Nanobody substitutions against an MbtH family protein from Ralstonia

The target is an MbtH family protein from Ralstonia, one of a family of small proteins best known as partners of the enzymes that build nonribosomal peptides. The binder is a nanobody of 126 residues. Structures and outcomes alike are computed: the effect of each substitution is inferred from how a structure prediction model rates the interface, and nothing here is measured. Whether any of these designs really binds is unknown. Residues are numbered sequentially along each chain as shown, not by an antibody scheme.

Target sequence: MNRTSTGEAPSDFCVVVNDEGQYSLWRSDLPIPGGWRETGMAGNRQACIDYVDQVWTDMRPASLRQRQ

Starting design: QVQLVESGGGLVQAGDSLRLSCAASGRNFSNYSEGWFRQALGKEREFVAVISGSGGITYYTDSVKGRFTISRDNAKNTVYLQMNSLKPEDTAVYYCARILRPYDYPDVTEDFVAYWGQGTQVTVSS

Structure prediction before any mutation:
């Protein structure tokens, strides 16, 4: 019931990615865990889930190798 | 759309075992962590176990460690929860969950659940 939030903006969540191309949700008010970095996507929880569903399912094996 | 469908729940006696299954629809099953939460009557839903997409990393809540084992079969798009040495306190609705959190971060909360199953009842009588 009592929330001690300091007036968090509509961007409560963000999307992070690691060096292996794996995606995850993260809370915008928490430090990014080591080995992960922001993708630049932030928003409400559902918006971030939708983003992951779009970008993670768009990877192809040839595209993955072309990065090198 | 992703659908998660649990099965294997039921009524058992203390000390018995059950195995829950969660069949996932959709693509890229092996990309995602999958897990289980449970909700006892009158309590908040709580984390039980999670397994990484590859199956190499697992976490369990303290009360089930040593008794429950999470596993996955990526060829069948299925996650399992083997529950041994069941106790009355394990009575709950068990929910399968697709979890989008850093796999190496130990705290698993509902904030990181992308999709929920409908739940399956497990009742353990003494």

In the model, the starting design sits on the target mainly through its long CDR3, with help from CDR1. At the near end of CDR3, Leu100 and Arg101 pair through their backbones with the target strand at Ser24 and Leu25, and Leu100 also covers target Leu25 and Val52. Pro102 lies among target Ser24, Trp26, Pro33 and Trp36. Tyr103 and Asp104 also meet Trp36, and Tyr105 meets Trp26. Further along, Asp111 forms a salt bridge with target Arg27, rests on Phe13 and bonds through its backbone to Arg45. Phe112 covers target Leu25 and Trp26, Ala114 sits on Ile49, and Tyr115 contacts Ile49 and hydrogen-bonds to Asp53. From CDR1, Asn31 and Tyr32 lean on target Trp56.

The first design carries Asp111Ser in CDR3. It is predicted to impair binding, so the starting design remains the current lead. Asp111 had the salt bridge to target Arg27, the contact with Phe13 and the backbone bond to Arg45; Ser111 is not placed with confidence. Serine has no charge to offer Arg27, which may explain the loss in this background.

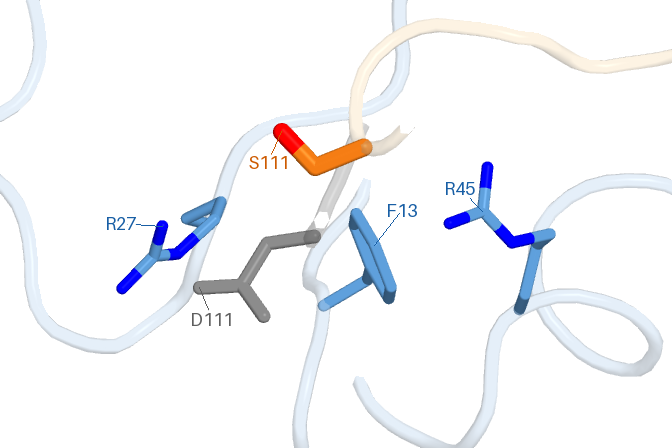
Close-up of binder substitution Asp111Ser, with the old side chain gray, the new one orange and target residues Phe13, Arg27 and Arg45 blue. The close-ups each come from a single predicted structure, whose polar contacts are dashed; the text counts only contacts that most of the models share.

The next design pairs Asp111Glu with Ala114Glu, both in CDR3. Together they are predicted to impair binding, and the current lead is unchanged. Neither glutamate settles into a reliable position. Glu111 keeps the negative charge on a longer side chain, while Glu114 replaces a small residue resting on target Ile49. A charged group facing that greasy side chain is a likely problem, though the two effects cannot be separated.

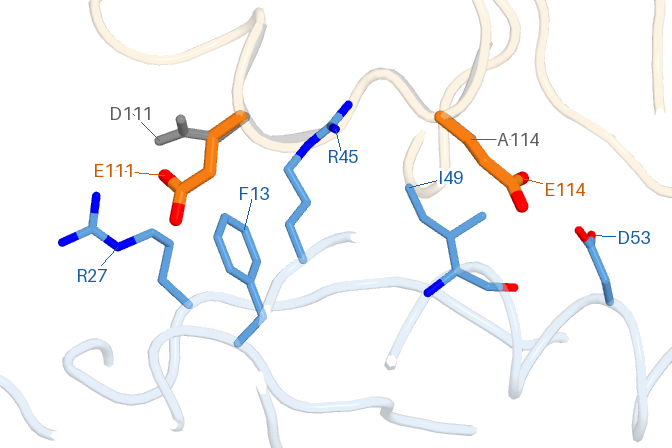
Close-up of Asp111Glu and Ala114Glu, the variant laid onto the earlier design's pose, with target residues Phe13, Arg27, Arg45, Ile49 and Asp53.

Three substitutions come together in the next design: Tyr32Arg in CDR1, and Leu100Tyr and Asp104Asn in CDR3. The set is predicted to improve binding by a large margin and becomes the current lead. Arg32 still covers target Trp56, and adds a salt bridge with Asp53 and a side-chain hydrogen bond to the backbone of Trp56. Tyr100 keeps the backbone pairing with Ser24 and Leu25 while gaining a hydrogen bond to Asp53. Asn104 keeps its bond to Trp36 and adds one to the backbone of Gly34. The new positive charge opposite Asp53 probably helps, but this design alone does not divide the credit.

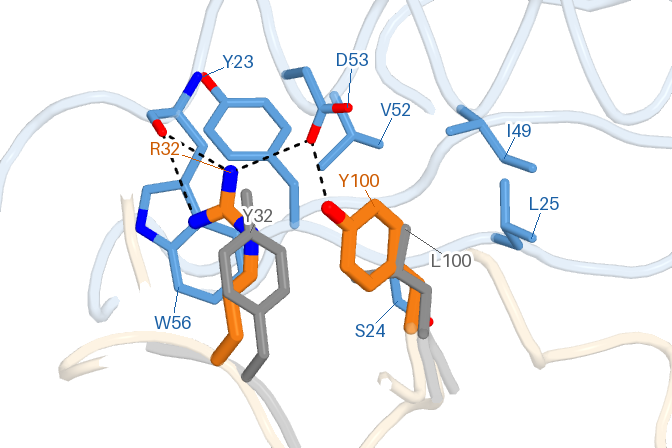
Close-up of Leu100Tyr and Tyr32Arg, with target residues Tyr23, Ser24, Leu25, Ile49, Val52, Asp53 and Trp56.

Arg32Tyr, tested alone, puts the original tyrosine back in CDR1. It is predicted to diminish binding greatly, and the current lead keeps Arg32. Tyr32 still rests on target Trp56, but the salt bridge with Asp53 and the bond to the Trp56 backbone are gone. Tyrosine cannot supply the positive charge, which is the likely reason. The isolated change shows that the lead's predicted strength depends heavily on Arg32.

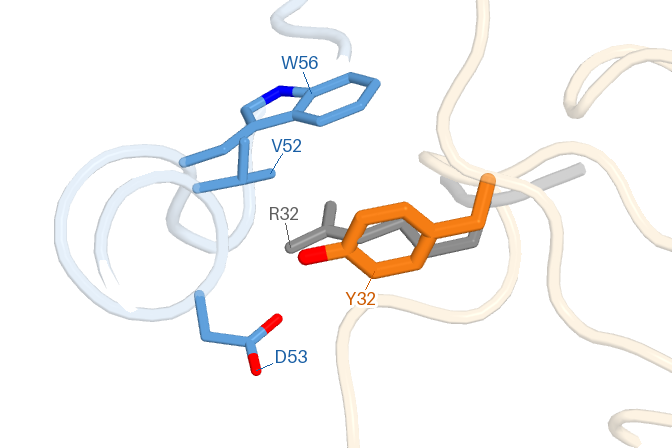
Close-up of Arg32Tyr, with target residues Val52, Asp53 and Trp56.

The following design combines Asn31Tyr in CDR1 with Pro102Met and Phe112Trp in CDR3. It is predicted to impair binding severely, so it is not carried forward. Asn31 had rested on target Trp56, Pro102 among Ser24, Trp26, Pro33 and Trp36, and Phe112 on Leu25 and Trp26. None of the replacements has a trustworthy placement. All three are bulkier than what they replace, so crowding is a plausible cause, with no way to say which matters most.

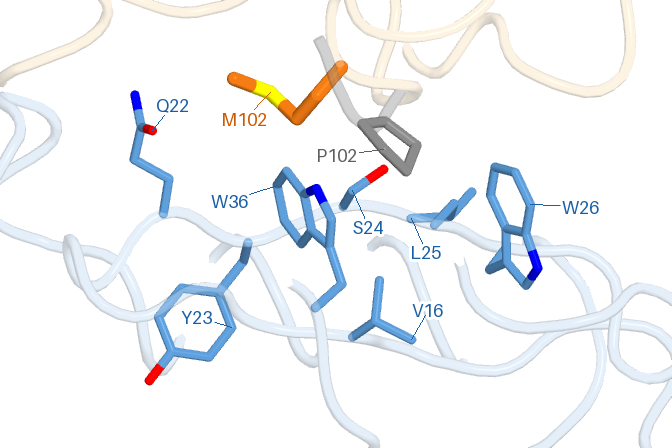
Close-up of Pro102Met, with target residues Val16, Gln22, Tyr23, Ser24, Leu25, Trp26 and Trp36.

Asn28His in CDR1 joins Arg101Glu and Tyr105Val in CDR3. This design is predicted to diminish binding greatly, leaving the current lead in place. Asn28 only grazed target Asp53, Trp56, Thr57 and Met59, whereas His28 sits firmly on Thr57. Glu101 keeps the backbone bond to Ser24, and Val105 still meets Trp26. Elsewhere, Asp111 loses its packing against Arg27. Valine has no aromatic ring to set against Trp26, which may contribute, but the listed contacts do not account for so large a drop.

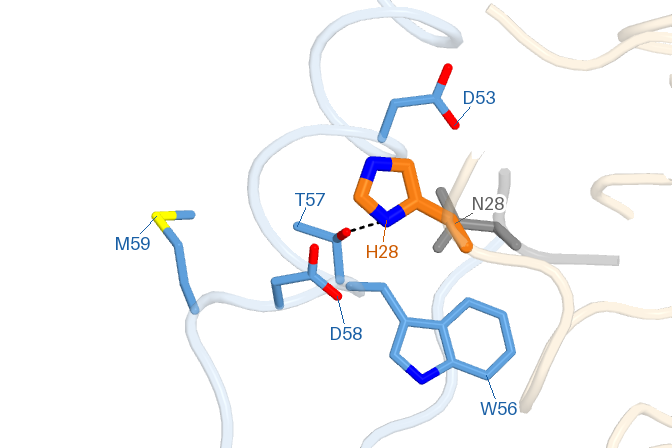
Close-up of Asn28His, with target residues Asp53, Trp56, Thr57, Asp58 and Met59.

Arg101Val is a single substitution in CDR3. It is predicted to boost binding and becomes the current lead. The one listed contact is the same before and after: a backbone hydrogen bond to target Ser24, which does not depend on the side chain. The contacts therefore do not explain the gain; they show only that the arginine side chain was not holding the target.

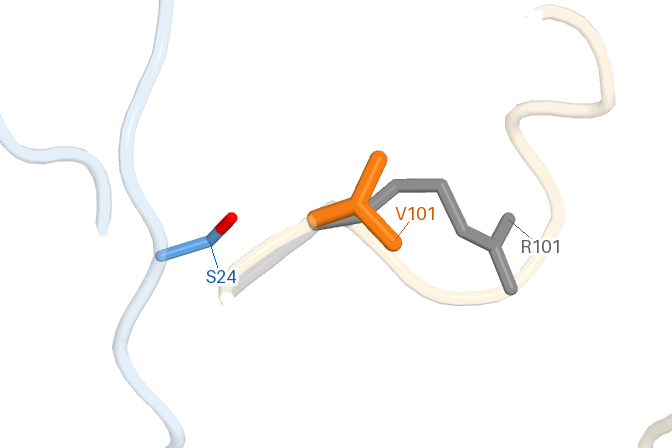
Close-up of Arg101Val, with target residue Ser24.

Another CDR3 set follows: Tyr100Leu, Pro102Leu and Phe112Tyr. It is predicted to impair binding by a wide margin, and the current lead stands. Tyr100 had bonded to target Asp53 and covered Leu25 and Val52, Pro102 had filled the space around Trp26 and Trp36, and Phe112 had covered Leu25 and Trp26. No replacement is confidently positioned. Leucine cannot hydrogen-bond to Asp53 through its side chain, a probable part of a loss that all three changes share.

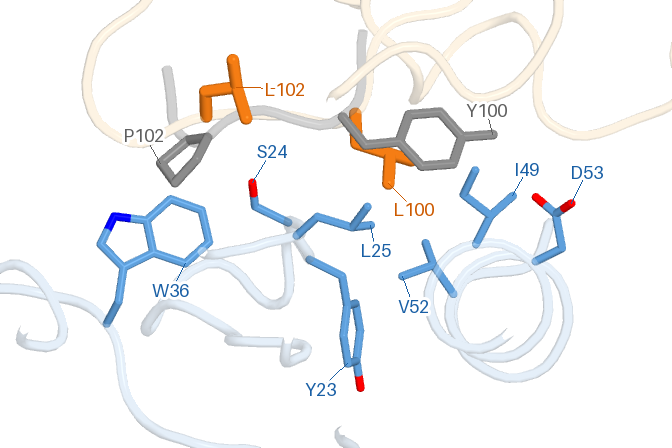
Close-up of Tyr100Leu and Pro102Leu, with target residues Tyr23, Ser24, Leu25, Trp36, Ile49, Val52 and Asp53.

Arg32Asn in CDR1 is next combined with Pro102Asp and Tyr105Trp in CDR3. The design is predicted to diminish binding severely and is set aside. The old contacts were those of Arg32 with target Asp53 and Trp56, Pro102 with the surface around Trp26 and Trp36, and Tyr105 with Trp26. The model is unsure where any of the new side chains go. Asparagine lacks the positive charge that faced Asp53, a likely contributor, though the shares of the other two are unknown.

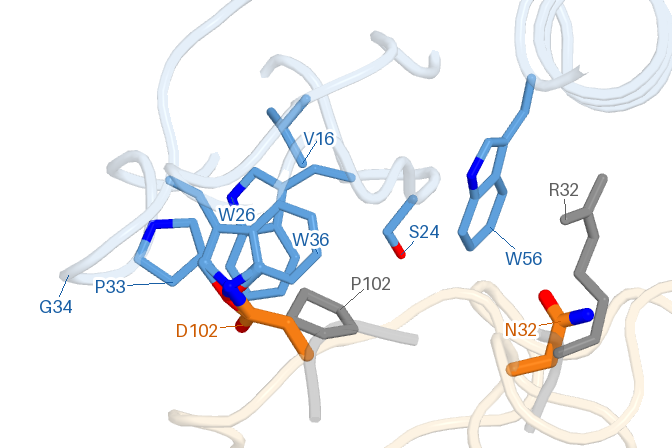
Close-up of Pro102Asp and Arg32Asn, with target residues Val16, Ser24, Trp26, Pro33, Gly34, Trp36 and Trp56.

Tyr103Thr and Asp111Ser, both in CDR3, make up the next design. They are predicted to improve binding, and the pair enters the current lead. Tyr103 rested on target Trp36; Thr103 makes only slight contact with Gln22 and Trp36. Asp111 held Arg27 in a salt bridge, while Ser111 gives that up, stays on Phe13 and gains a backbone bond to Arg45. Asp111Ser alone was unfavorable in the starting design, so its effect seems to depend on the surrounding sequence. Whether Thr103 or the earlier changes make the difference cannot be told.

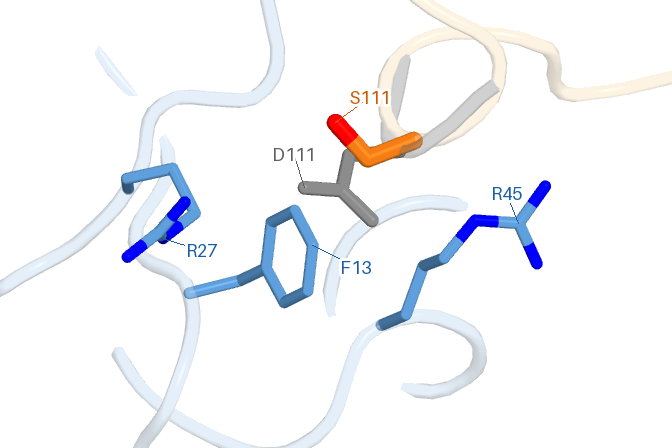
Close-up of Asp111Ser in the design that also carries Tyr103Thr, with target residues Phe13, Arg27 and Arg45.

Glu34Gln changes one residue in CDR1. It is predicted to leave binding about the same, and the current lead is kept. Neither side chain has a lasting contact with the target. Removing the charge probably matters little because the position lies away from the interface.

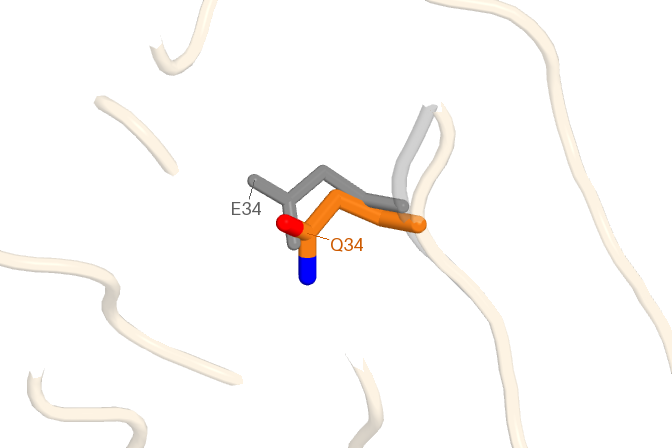
Close-up of Glu34Gln, with no target residue close enough to be drawn.

Ser111Gly is a single substitution in CDR3. It is predicted to impair binding greatly, so Ser111 stays in the current lead. Ser111 rested on target Phe13 and bonded through its backbone to Arg45; Gly111 does neither and only brushes Leu25. Glycine has no side chain and is more flexible, which may let this part of the loop drift.

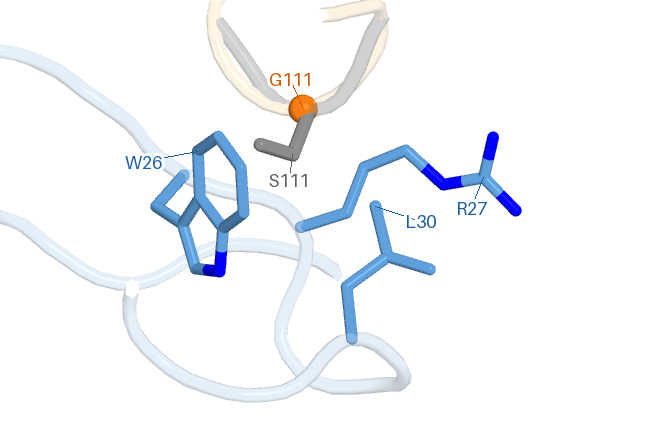
Close-up of Ser111Gly, the old binder laid onto the new pose, with target residues Trp26, Arg27 and Leu30.

Tyr105Phe removes one hydroxyl group in CDR3. It is predicted to diminish binding, and the current lead retains Tyr105. Both side chains rest on target Trp26. The contacts do not explain the difference, though the tyrosine hydroxyl appears to be worth keeping.

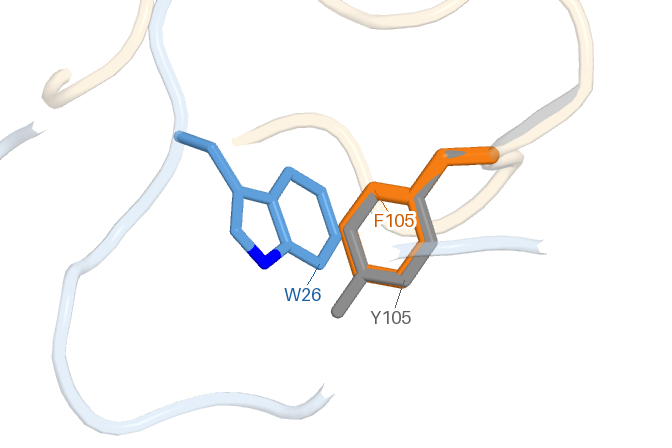
Close-up of Tyr105Phe, with target residue Trp26.

Tyr100Phe makes the same kind of change nearer the start of CDR3. It is predicted to impair binding, and Tyr100 is retained. Phe100 keeps the backbone pairing with target Ser24 and Leu25 and still covers Leu25, Ile49 and Val52. What disappears is contact with Asp53, including the hydrogen bond. Phenylalanine has no hydroxyl to make that bond, a direct and likely reason.

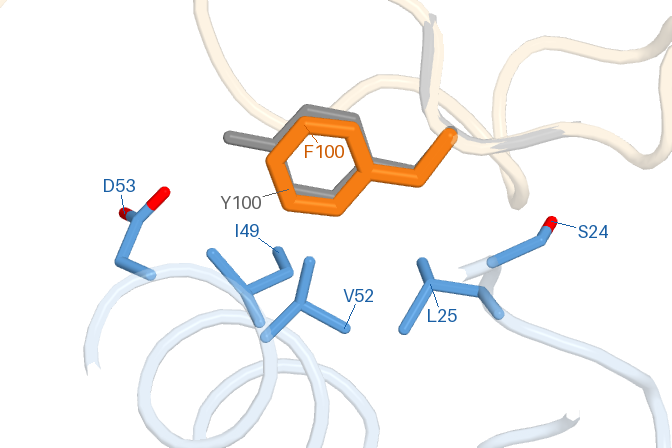
Close-up of Tyr100Phe, with target residues Ser24, Leu25, Ile49, Val52 and Asp53.

Pro102Val is tested by itself in CDR3. It is predicted to diminish binding by a large margin, and the current lead is unchanged. Pro102 touched target Ser24, Trp26, Pro33 and Trp36, while Val102 has no dependable position. Valine is also greasy and similar in size, so proline's rigidity may be what counts. Here, the loss can be assigned to position 102 alone.

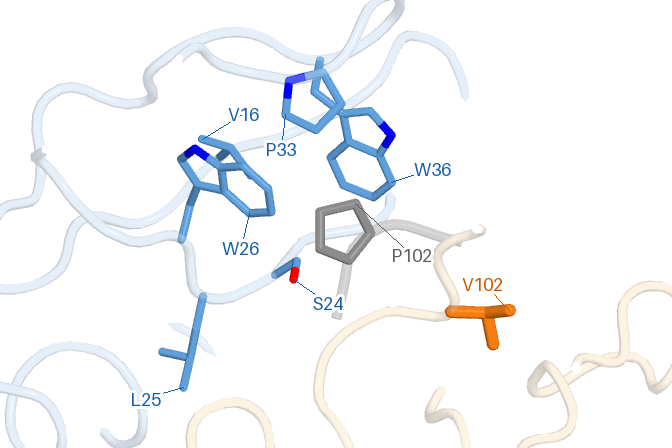
Close-up of Pro102Val, the variant laid onto the earlier design's pose, with target residues Val16, Ser24, Leu25, Trp26, Pro33 and Trp36.

Arg32Lys in CDR1 and Tyr100Asn in CDR3 are made together. The design is predicted to impair binding severely and is not adopted. Arg32 and Tyr100 had both engaged target Asp53, but neither new side chain is reliably placed. Lysine keeps the positive charge, so lost charge is not the explanation. Asparagine is smaller and more polar than tyrosine, and probably covers Leu25, Ile49 and Val52 poorly.

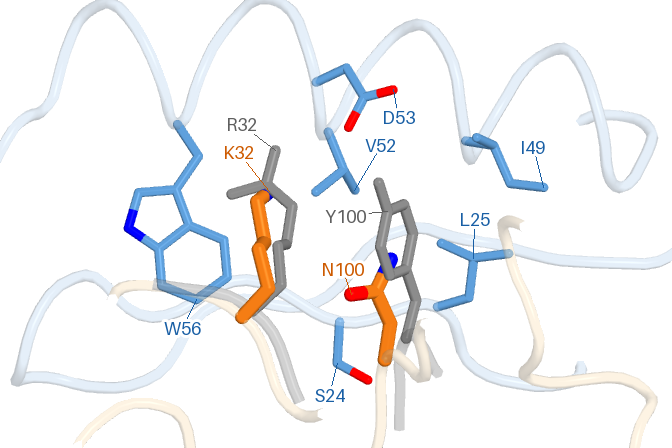
Close-up of Tyr100Asn and Arg32Lys, with target residues Ser24, Leu25, Ile49, Val52, Asp53 and Trp56.

Arg32Phe in CDR1 meets Tyr100Arg and Glu110Arg in CDR3. Together they are predicted to diminish binding greatly, and the current lead holds. The contacts of Arg32 and Tyr100 with target Asp53 are no longer seen with confidence, nor is the light touch of Glu110 on Arg45. Arg110 would bring like charge toward Arg45, a possible source of repulsion, but the three effects remain mixed.

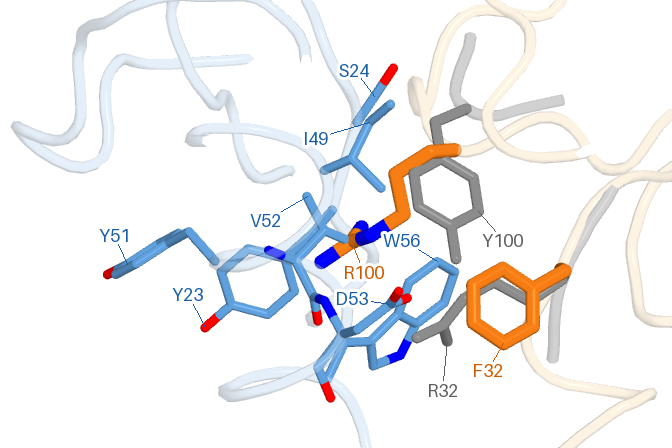
Close-up of Tyr100Arg and Arg32Phe, the variant laid onto the earlier design's pose, with target residues Tyr23, Ser24, Ile49, Tyr51, Val52, Asp53 and Trp56.

Asn104Ser and Tyr115Lys are both in CDR3. The pair is predicted to impair binding greatly, so the current lead does not change. Asn104 had bonded to target Trp36 and to the backbone of Gly34, and Tyr115 to Asp53. Ser104 and Lys115 hold no steady contact. Serine is shorter than asparagine and may not reach its old partners. Lysine's charge should suit Asp53, so charge does not explain that half of the result.

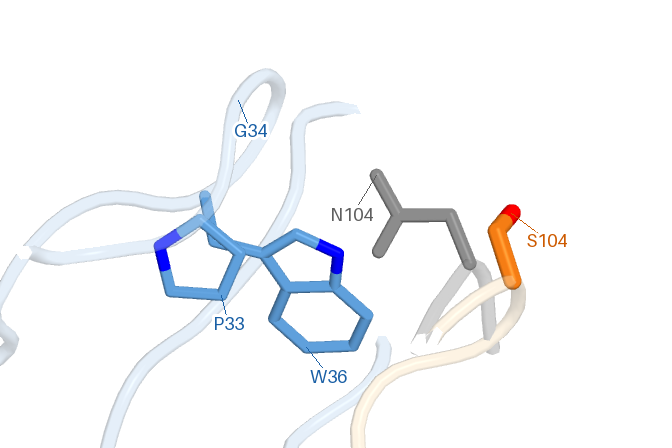
Close-up of Asn104Ser, with target residues Pro33, Gly34 and Trp36.

The best design overall is therefore the one reached with Tyr103Thr and Asp111Ser. Relative to the start it carries Tyr32Arg, Leu100Tyr, Arg101Val, Tyr103Thr, Asp104Asn and Asp111Ser. It is predicted to improve binding by a large margin over the starting design, and the model is confident of its interface.

Final design: QVQLVESGGGLVQAGDSLRLSCAASGRNFSNRSEGWFRQALGKEREFVAVISGSGGITYYTDSVKGRFTISRDNAKNTVYLQMNSLKPEDTAVYYCARIYVPTNYPDVTESFVAYWGQGTQVTVSS

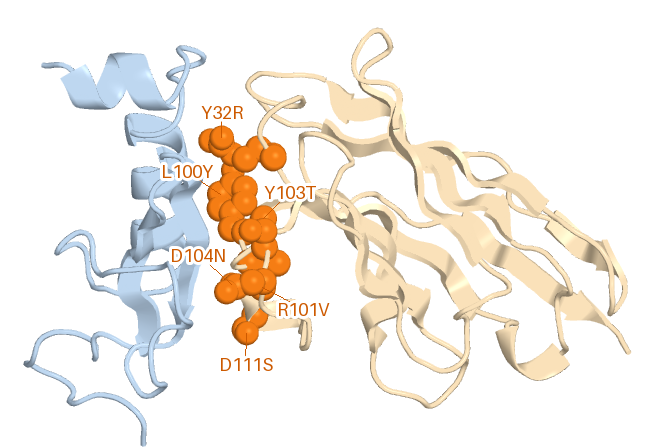
The whole final complex, with the target pale blue, the binder pale orange and the side chains that differ from the start shown as orange spheres.

For this target, the predictions favor a binder that answers Asp53 with both charge and hydrogen bonding. Arginine at binder position 32 is the clearest case, since returning it to tyrosine alone costs a great deal; asparagine, lysine and phenylalanine also appear in poor designs, but only alongside other changes. Position 100 favors tyrosine, whose ring covers Leu25, Ile49 and Val52 and whose hydroxyl reaches Asp53. Phenylalanine keeps the first part and loses the second.

Around target Trp26 and Trp36, the predictions favor keeping Pro102, as even valine is costly there. Tyr105 is preferred to phenylalanine, for reasons the contacts leave open. Asn104 looks useful for its bonds to Gly34 and Trp36, and Phe112 for covering Leu25 and Trp26, but both were changed only in combinations. At position 101 the backbone bond to Ser24 is the visible contact, and valine is favored over arginine.

Position 111 depends on context: serine is unfavorable in the starting design, yet part of a favorable pair later, where glycine in its place is strongly unfavorable. Near Ile49, a small, uncharged residue such as Ala114 seems the safer choice, although glutamate there was tested only with a second change. Position 34, away from the target, offers little to gain. Above all, the predictions advise against giving up the contacts with Asp53 or disturbing the proline beside the tryptophans.